Substitutions in a minibinder against the ferric uptake regulation protein

The target is the ferric uptake regulation protein from Betaproteobacteria.

Target sequence: MRPAPMDARERDSRDPALSATGLRLTQPRLRILEIFRDSPVRHLSAEDVHRRALELGLDIGLPTVYRVLGQFEQARLLLRSQLEGLRAVYELNPGDHHDHLVCVRCGRVEEFADAQIEARQEAVARQRGFELQHHRLALFGLCADCARLPREGGPQD

Starting binder sequence: MSAFLEYLLRLLQEMLEGNFAGFEELKREYEKDDGEDFTAEEKEQYMAFKEIYEYIKKIFEEQQ

Structure prediction before any mutation:
């Protein structure tokens, strides 16, 4: 009754935002991210996340929740807020500056973020005396489905 | 401070009061697969706090 193991490419497409962080797609990571996405409450403490996991029947202990929240904050999937005298709370990072992959054939748009690309952009700006404040990056090409199709006439325009 | 280090400090406070259950849950998670999904930083922090746990637990055991 168990489904066959998915290959790495299938797992990556299952959660593109998590895959973009470079973190392995483990069940606790996928499930905790799902808790944030499905939550009617925007800000959750580690204890709120753990309570929700227990309500869902998930085998995720409180230590794992703390580790995953820290990993997600470091990867900027989550934003951490801590008011004086209160426990930390976390929320989904809105990610307004996510980069884009655009298929020129079908128009599919996929969002991505890559820390190495961002570090290189900062280095280029710094080398030229700029203080980088923000960027927009869109990469244009063919998605996997379109890349497998025969070319329709090619560049005949 | 990372969320995990903050949690470890809370567990230390509990251990100083004689409550080891929280750290022992973490220890079981680590030992299940030798910390496979722990980052290098998390392993380093866990190992440091495990030494502290062993020392404190011995103190409480000797008081009984």
């Amino acid at each position: 009754m168990r489904p066959a193991p998915m290959d790495a490419r299938e797992r990556d497409s299952r959660d593109p935002a998590l895959s973009a962080t470079g973190l392995r797609l483990t069940q606790p990571r996928l499930r905790i991210l799902e808790i944030f996405r499905d939550s009617p409450v925007r800000h959750l403490s580690a204890e709120d996340v753990h309570r929700r996991a227990l309500e869902l029947g998930l085998d995720i202990g409180l230590p794992t929740v703390y580790r995953v929240l820290g990993q997600f904050e470091q990867a900027r999937l989550l934003l951490r807020s801590q008011l004086e005298g209160l426990r930390a709370v976390y929320e989904l990072n809105p990610g307004d500056h996510h980069d884009h992959l655009v298929c020129v054939r079908c128009g599919r748009v996929e969002e991505f973020a890559d820390a190495q690309i961002e570090a290189r952009q900062e280095a280029v700006a710094r080398q030229r005396g700029f203080e980088l404040q923000h960027h927009r990056l869109a990469l244009f090409g063919l998605c996997a489905d379109c890349a497998r199709l025969p070319r329709e006439g090619g560049p005949q325009d | 401070m990372s969320a995990f280090l903050e949690y470890l400090l809370r567990l230390l406070q509990e251990m100083l009061e004689g409550n080891f259950a929280g750290f022992e849950e973490l220890k079981r998670e680590y030992e299940k697969d030798d910390g496979e999904d722990f980052t290098a930083e998390e392993k380093e922090q866990y190992m440091a706090f495990k030494e502290i746990y062993e020392y404190i637990k011995k103190i409480f055991e000797e008081q009984q």

All structures and outcomes here are computed, so each change in binding is a prediction rather than a measurement.

Mutant 1. Would Y7A with E29L count as an affinity-maturing change to the starting binder, our first parent? Result: No, predicted affinity erodes sharply. In the parent, Y7 on helix 1 rests against target L62, P63 and Y66, while E29 on helix 2 touches target P63 and hydrogen-bonds to T64. Alanine lacks the ring and leucine the hydrogen-bonding group, so either could be responsible, but the mutant cannot be placed reliably on the target.

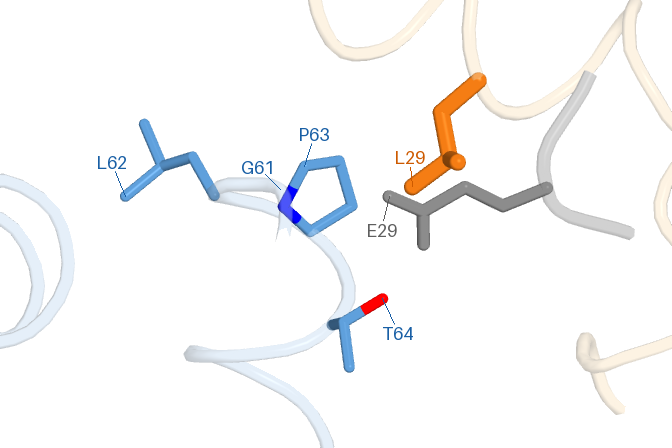
E29L near target G61, L62, P63 and T64, with the old side chain gray, the new one orange and target residues blue. Throughout, dashed lines are the polar contacts of just the one model drawn; only those that persist from model to model count as bonds in the text.

Mutant 2. How does a binder carrying A3I, E25S and E36Y fare compared with the parent? Result: It is predicted to fare far worse. On helix 1, A3 only grazes target Y66, G70 and Y90, whereas isoleucine presses against them and reaches E73 and R80. In the binder's loop, Y36 makes fuller contact with target R24, but on helix 2, S25 nearly lets go of target P63. Added contact evidently does not guarantee a better design.

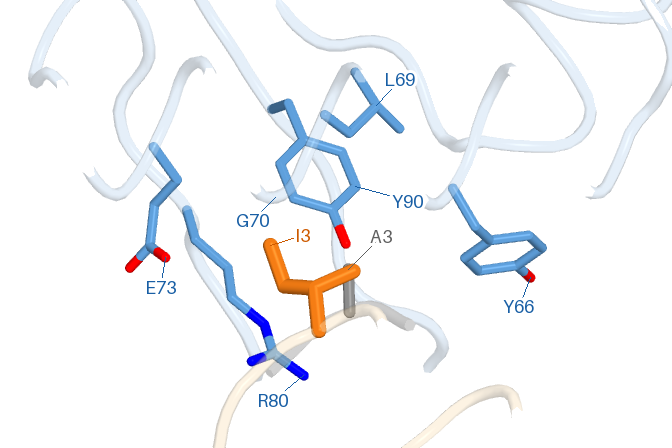
A3I beside target Y66, G70, E73, R80 and Y90.

Mutant 3. Will A3I, Y7E and E25L let the binder engage the target more strongly? Result: No, much less strongly, according to the prediction. No dependable bound arrangement emerges. Y7E puts a charge where an aromatic ring covered target L62, P63 and Y66, a plausible cost that cannot be separated from the other two substitutions.

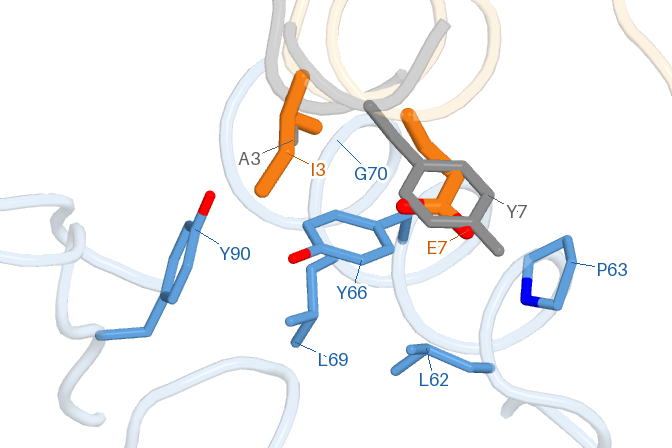
A3I and Y7E with target L62, P63, Y66, G70 and Y90.

Mutant 4. Should Y7H and R10L go into the affinity-maturation round? Result: No; they seem to undermine predicted binding severely. H7 keeps target P63 and Y66 but loses L62. Further along helix 1, R10 had a salt bridge to target E47 and a hydrogen bond to Y66; leucine instead lies against target L86 and R87. Binder A3 and E6 gain contact with target Y66, yet the salt bridges from binder D37 to target R24 and from binder E42 to target R67 vanish, suggesting that the whole binder shifts.

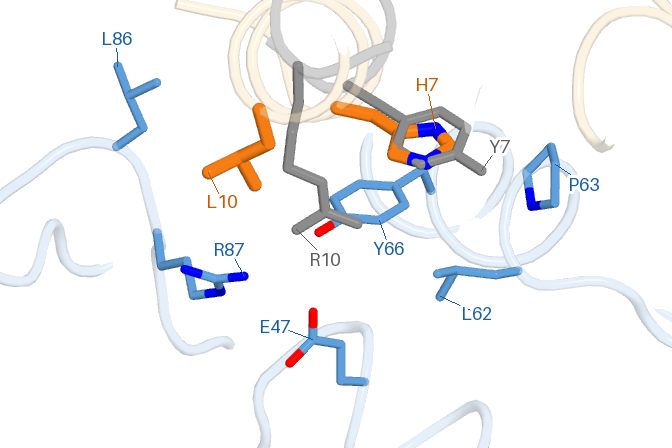
R10L and Y7H among target E47, L62, P63, Y66, L86 and R87.

Mutant 5. Would A3G together with E29V mature affinity? Result: No, modelled affinity falls steeply. Glycine removes the methyl group near target Y66 and may loosen helix 1, while valine cannot reproduce the hydrogen bonds from binder E29 to target T64. Both explanations are inferences, since the mutant's position on the target is uncertain.

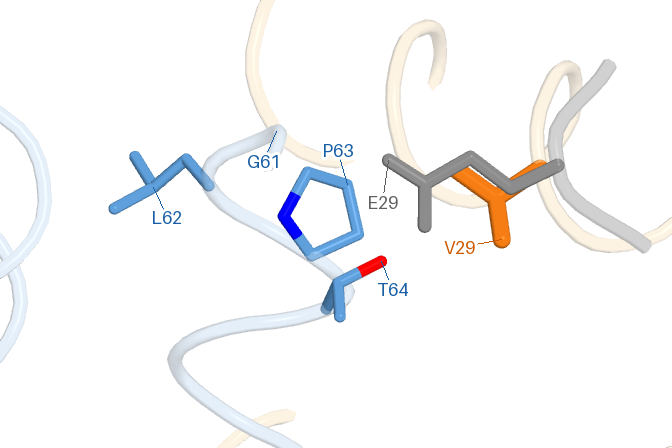
E29V next to target G61, L62, P63 and T64.

Mutant 6. How does the Y7I, D37E mutant compare with the parent? Result: It fares much worse in the prediction. I7 loses target L62. In the binder's loop, the longer E37 keeps the salt bridge to target R24, adds one to R29 and touches T26. Binder E25 and E29 find new polar partners, but both come off target P63. The extra charge pairing may be poor compensation for uncovering target L62 and P63.

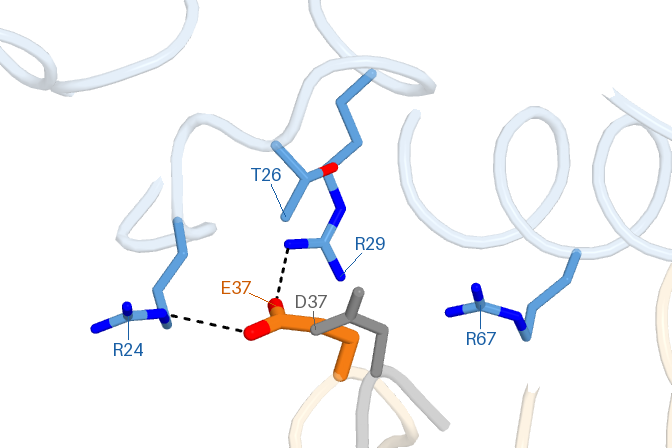
D37E with target R24, T26, R29 and R67.

Mutant 7. Will E29V and E42R give the binder a stronger hold on the target? Result: No, the expected hold is far weaker. In the parent, E42 on helix 3 forms a salt bridge with target R67 and a hydrogen bond with Q71. Arginine there would probably repel R67, and V29 gives up the side-chain bonds to target T64. No trustworthy complex is available to check either idea.

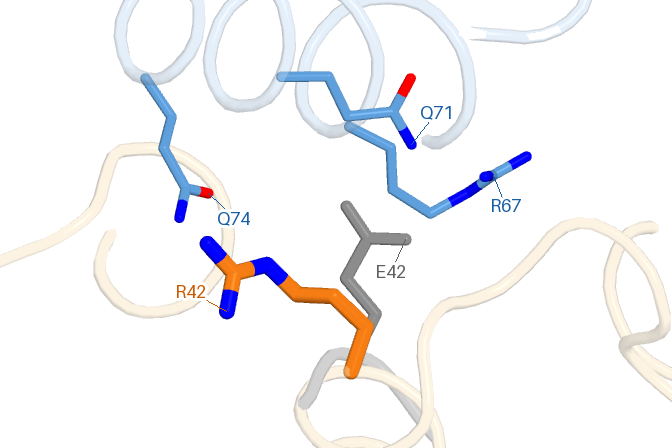
E42R, with the mutant laid onto the parent's pose, near target R67, Q71 and Q74.

Mutant 8. Do L11V, E17K and E44K belong in the affinity-maturation round? Result: Yes; they seem to boost predicted binding, and this mutant becomes the parent. Binder positions 11 and 17 on helix 1 and 44 on helix 3 make no lasting contact with the target before or after. Binder A3 does settle against target Y66, but the contacts do not otherwise explain the gain. Altered helix packing or a less negative overall charge might contribute.

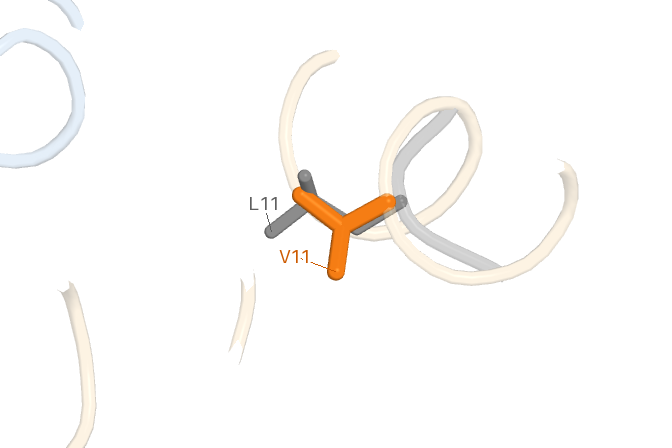
L11V, with no target residue close enough to be drawn.

Mutant 9. Would A3N, E36Y and T39M mature the new parent's affinity? Result: No, they erode computed affinity heavily. N3 trades target Y66 for contact with G70 and a hydrogen bond to Y90. In the loop, Y36 spreads over target R2, R24 and T26, and M39 reaches target L23 as well as Q71. Meanwhile binder D37 loses its salt bridge to target R24, and binder E29 loses its bond to the target's T64 backbone and nears the like-charged D59. The bulkier residues may displace useful polar contacts.

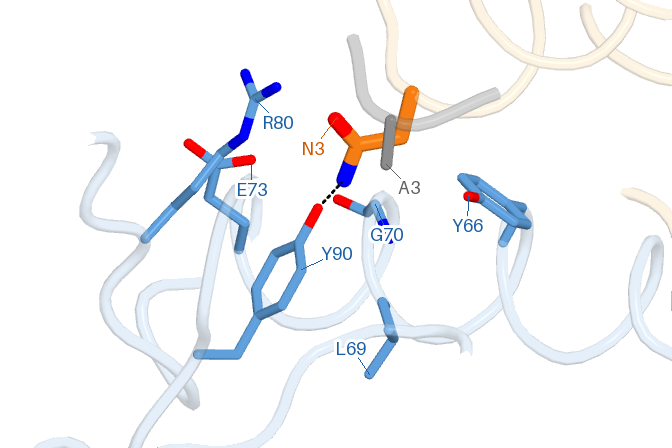
A3N beside target Y66, L69, G70 and Y90.

Mutant 10. How does the binder fare with F4Y and E29I? Result: It is predicted to fare worse than the parent. On helix 1, either ring at position 4 lies against target R67. I29 still touches target P63 but cannot hydrogen-bond to T64, and binder T39 slips off target Q71. Nonpolar contact alone may be insufficient at position 29, although F4Y could share the blame.

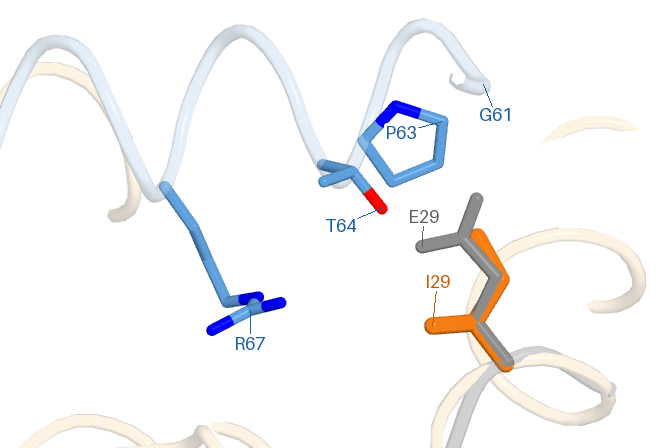
E29I near target G61, P63, T64 and R67.

Mutant 11. Will F4Y, R10E and D37Y make the binder engage more strongly? Result: No, modelled engagement is much weaker. Y4 stays on target R67. Reversing the charge at position 10 creates a salt bridge with target R87 but sets an acid beside target E47. Y37 leans on target R24 and T26 without the aspartate's salt bridge, and binder T39 again loses target Q71. Poorer charge matching is a reasonable reading.

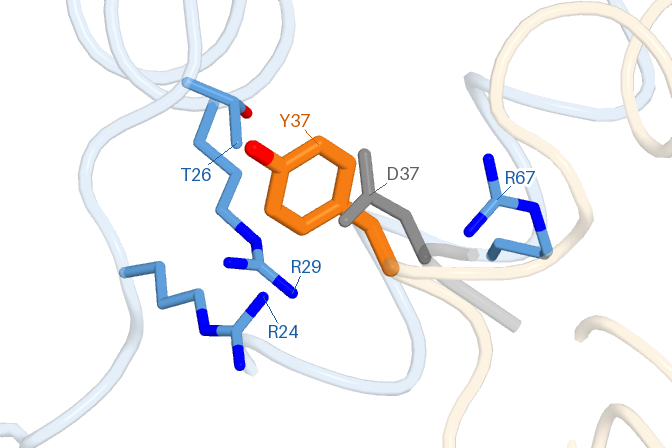
D37Y with target R24, T26, R29 and R67.

Mutant 12. Should A3R, E29D and F38Y be taken into affinity maturation? Result: No; they appear to undermine computed binding. R3 leaves target Y66 and pairs with E73, but sits close to the positive R80. The shorter D29 keeps target P63 and a bond to T64, while its backbone partner switches to G61. In the loop, Y38 rests on target R67 as phenylalanine did. Binder K32 gains a salt bridge to target D59, perhaps too little to offset binder D37 losing its links to target R24 and R29.

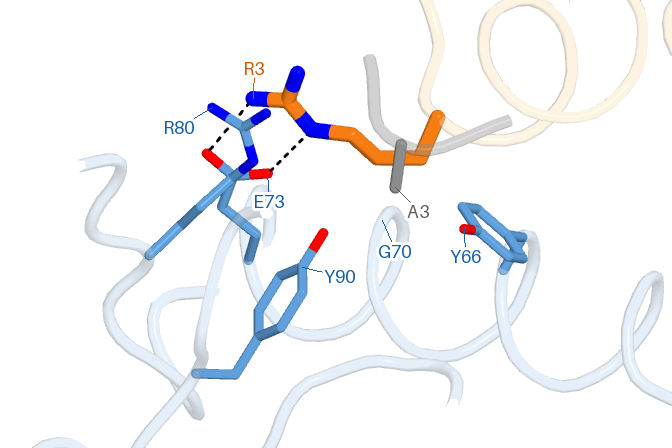
A3R among target Y66, G70, E73, R80 and Y90.

Mutant 13. Would F4Y plus E25A be considered affinity-maturing? Result: No, predicted affinity drops a long way. Y4 preserves the contact with target R67, whereas A25 scarcely reaches target P63. Glutamate's carbon chain may provide useful cover for that proline. However, F4Y is never tested alone, so a cost from its hydroxyl remains possible.

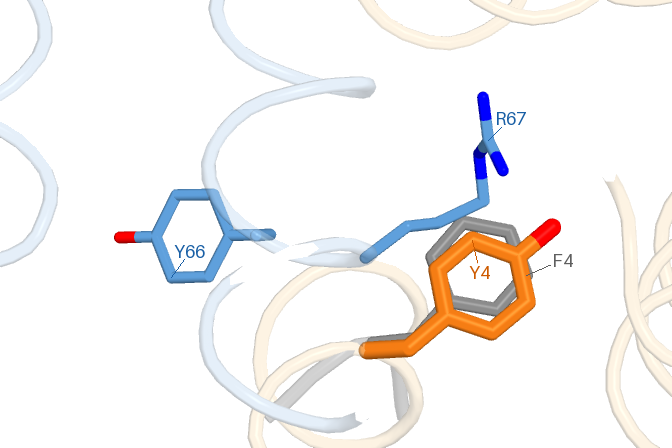
F4Y beside target Y66 and R67.

Mutant 14. How does the combination of A3L, R10Y and E29A compare with the parent? Result: Its predicted binding is far worse. The complex is too uncertain to read new contacts from. Binder A3 and R10 both met target Y66, so leucine and tyrosine might crowd that ring, while A29 lacks the carboxylate that bonded to target T64.

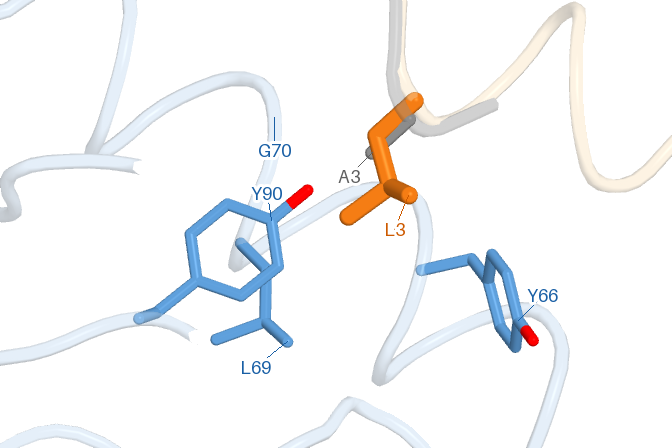
A3L near target Y66, L69, G70 and Y90.

Mutant 15. Will Y7F, E29Q and E42L let the binder grip the target more strongly? Result: No, the computed grip is far weaker, and no convincing binding position is found. Y7F and E29Q roughly preserve the shapes that met target P63, but leucine at 42 can neither pair with target R67 nor hydrogen-bond to Q71. That makes E42L a natural suspect without clearing the others.

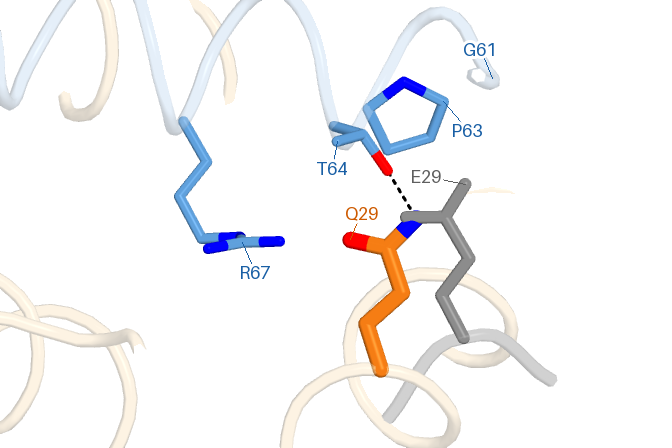
E29Q with target G61, P63, T64 and R67.

Mutant 16. Should the affinity-maturation round include E6L and E25R? Result: No; they seem to weaken modelled binding greatly. On helix 1, E6 formed a salt bridge with target R80, which leucine exchanges for contact with target L86. R25 still lies against target P63, though with the opposite charge. The lost salt bridge, the charge reversal or both could account for the decline.

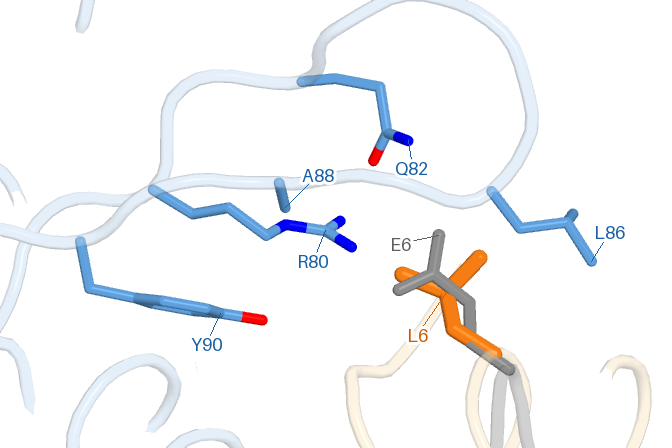
E6L among target R80, Q82, L86, A88 and Y90.

Mutant 17. Would E6D with L26I be an affinity-maturing change? Result: No, predicted affinity stays about flat, and the parent is retained. D6 still forms the salt bridge to target R80, and I26 on helix 2 meets target P63 as leucine did. Both positions appear to tolerate a change of shape that preserves their chemistry.

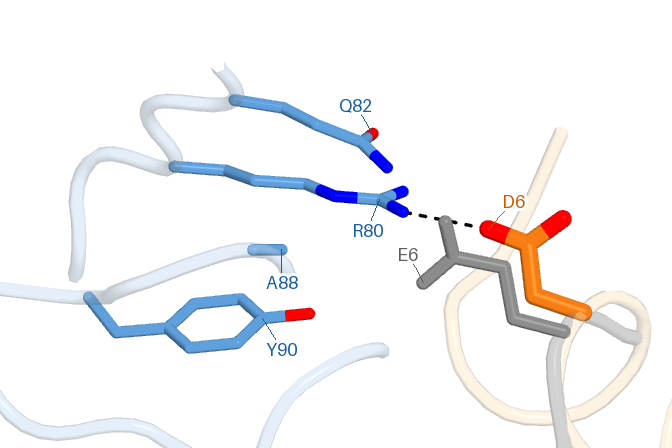
E6D near target R80, Q82, A88 and Y90.

Mutant 18. How does the R10M, V11A mutant fare against the target? Result: It is predicted to fare better, and it becomes the parent. R10 bonded to target E47 and Y66 but also lay against the like-charged R87. Methionine gives up those interactions and rests on the ring of target Y66, while binder position 11 still has no stable target contact. Relief of repulsion and a flexible nonpolar fit may explain the gain, though V11A could contribute indirectly.

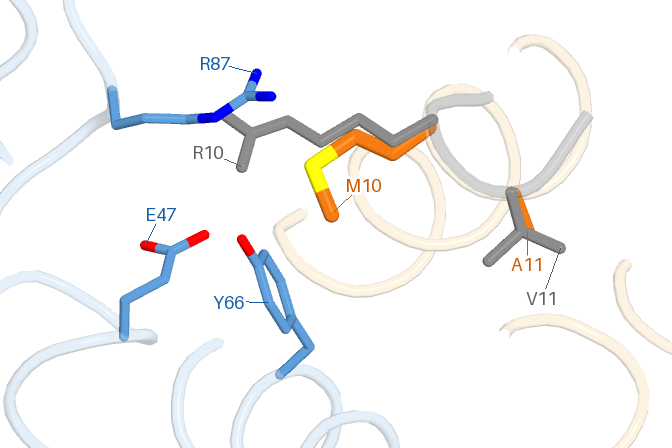
R10M and V11A with target E47, Y66 and R87.

Mutant 19. Will Y7F, F38Y and Q45D let this parent engage the target more strongly? Result: No, it is expected to engage less strongly. F7 keeps target L62, P63 and Y66, Y38 keeps target R67, and position 45 on helix 3 makes no persistent contact either way. Elsewhere, binder E29 loses its bond to the target's T64 backbone, binder E36 loses a salt bridge to target R24, and binder D37 swaps a backbone hydrogen bond to target R29 for a salt bridge. Modest substitutions seem able to disturb polar contacts at other positions.

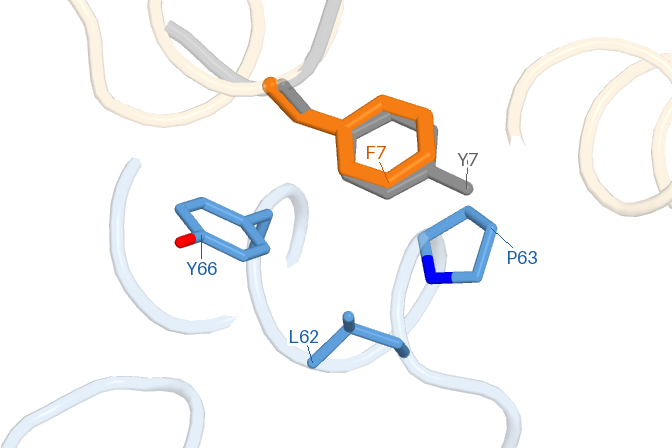
Y7F beside target L62, P63 and Y66.

The best design overall is mutant 18, which is predicted to bind better than the starting binder and differs from it by R10M, L11A, E17K and E44K.

Final binder sequence: MSAFLEYLLMALQEMLKGNFAGFEELKREYEKDDGEDFTAEEKKQYMAFKEIYEYIKKIFEEQQ

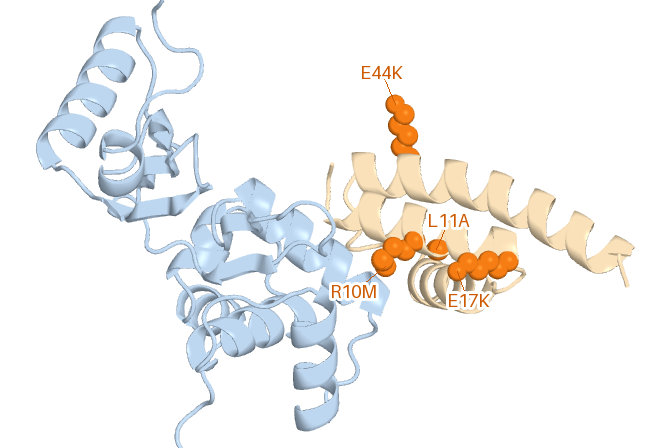
The whole final complex, with the target pale blue, the binder pale orange and the side chains that differ from the start as orange spheres.

What does this target want from a binder? The predictions favor nonpolar cover over target L62, P63 and Y66. The binder supplies it with an aromatic Y7, a small A3 and a flexible M10, along with the carbon chains of E25 and E29 and either leucine or isoleucine at 26. Binder F4 and F38 lay their rings against target R67, and binder T39 touches target Q71.

Around that patch, the predictions favor acidic binder residues: E29 for hydrogen bonds to target T64, glutamate or aspartate at 6 for target R80, E36 and D37 for target R24, and E42 for target R67 and Q71.

They disfavor mutants that replace binder Y7, E25 or E29, enlarge A3, add a hydroxyl to F4 or F38, or remove the acids facing the target's arginines, even when new contacts appear. Because every mutant combines substitutions, these are patterns rather than verdicts on single residues. The predicted gains come from leaving those positions intact while changing position 10 and residues that have no lasting contact with the target.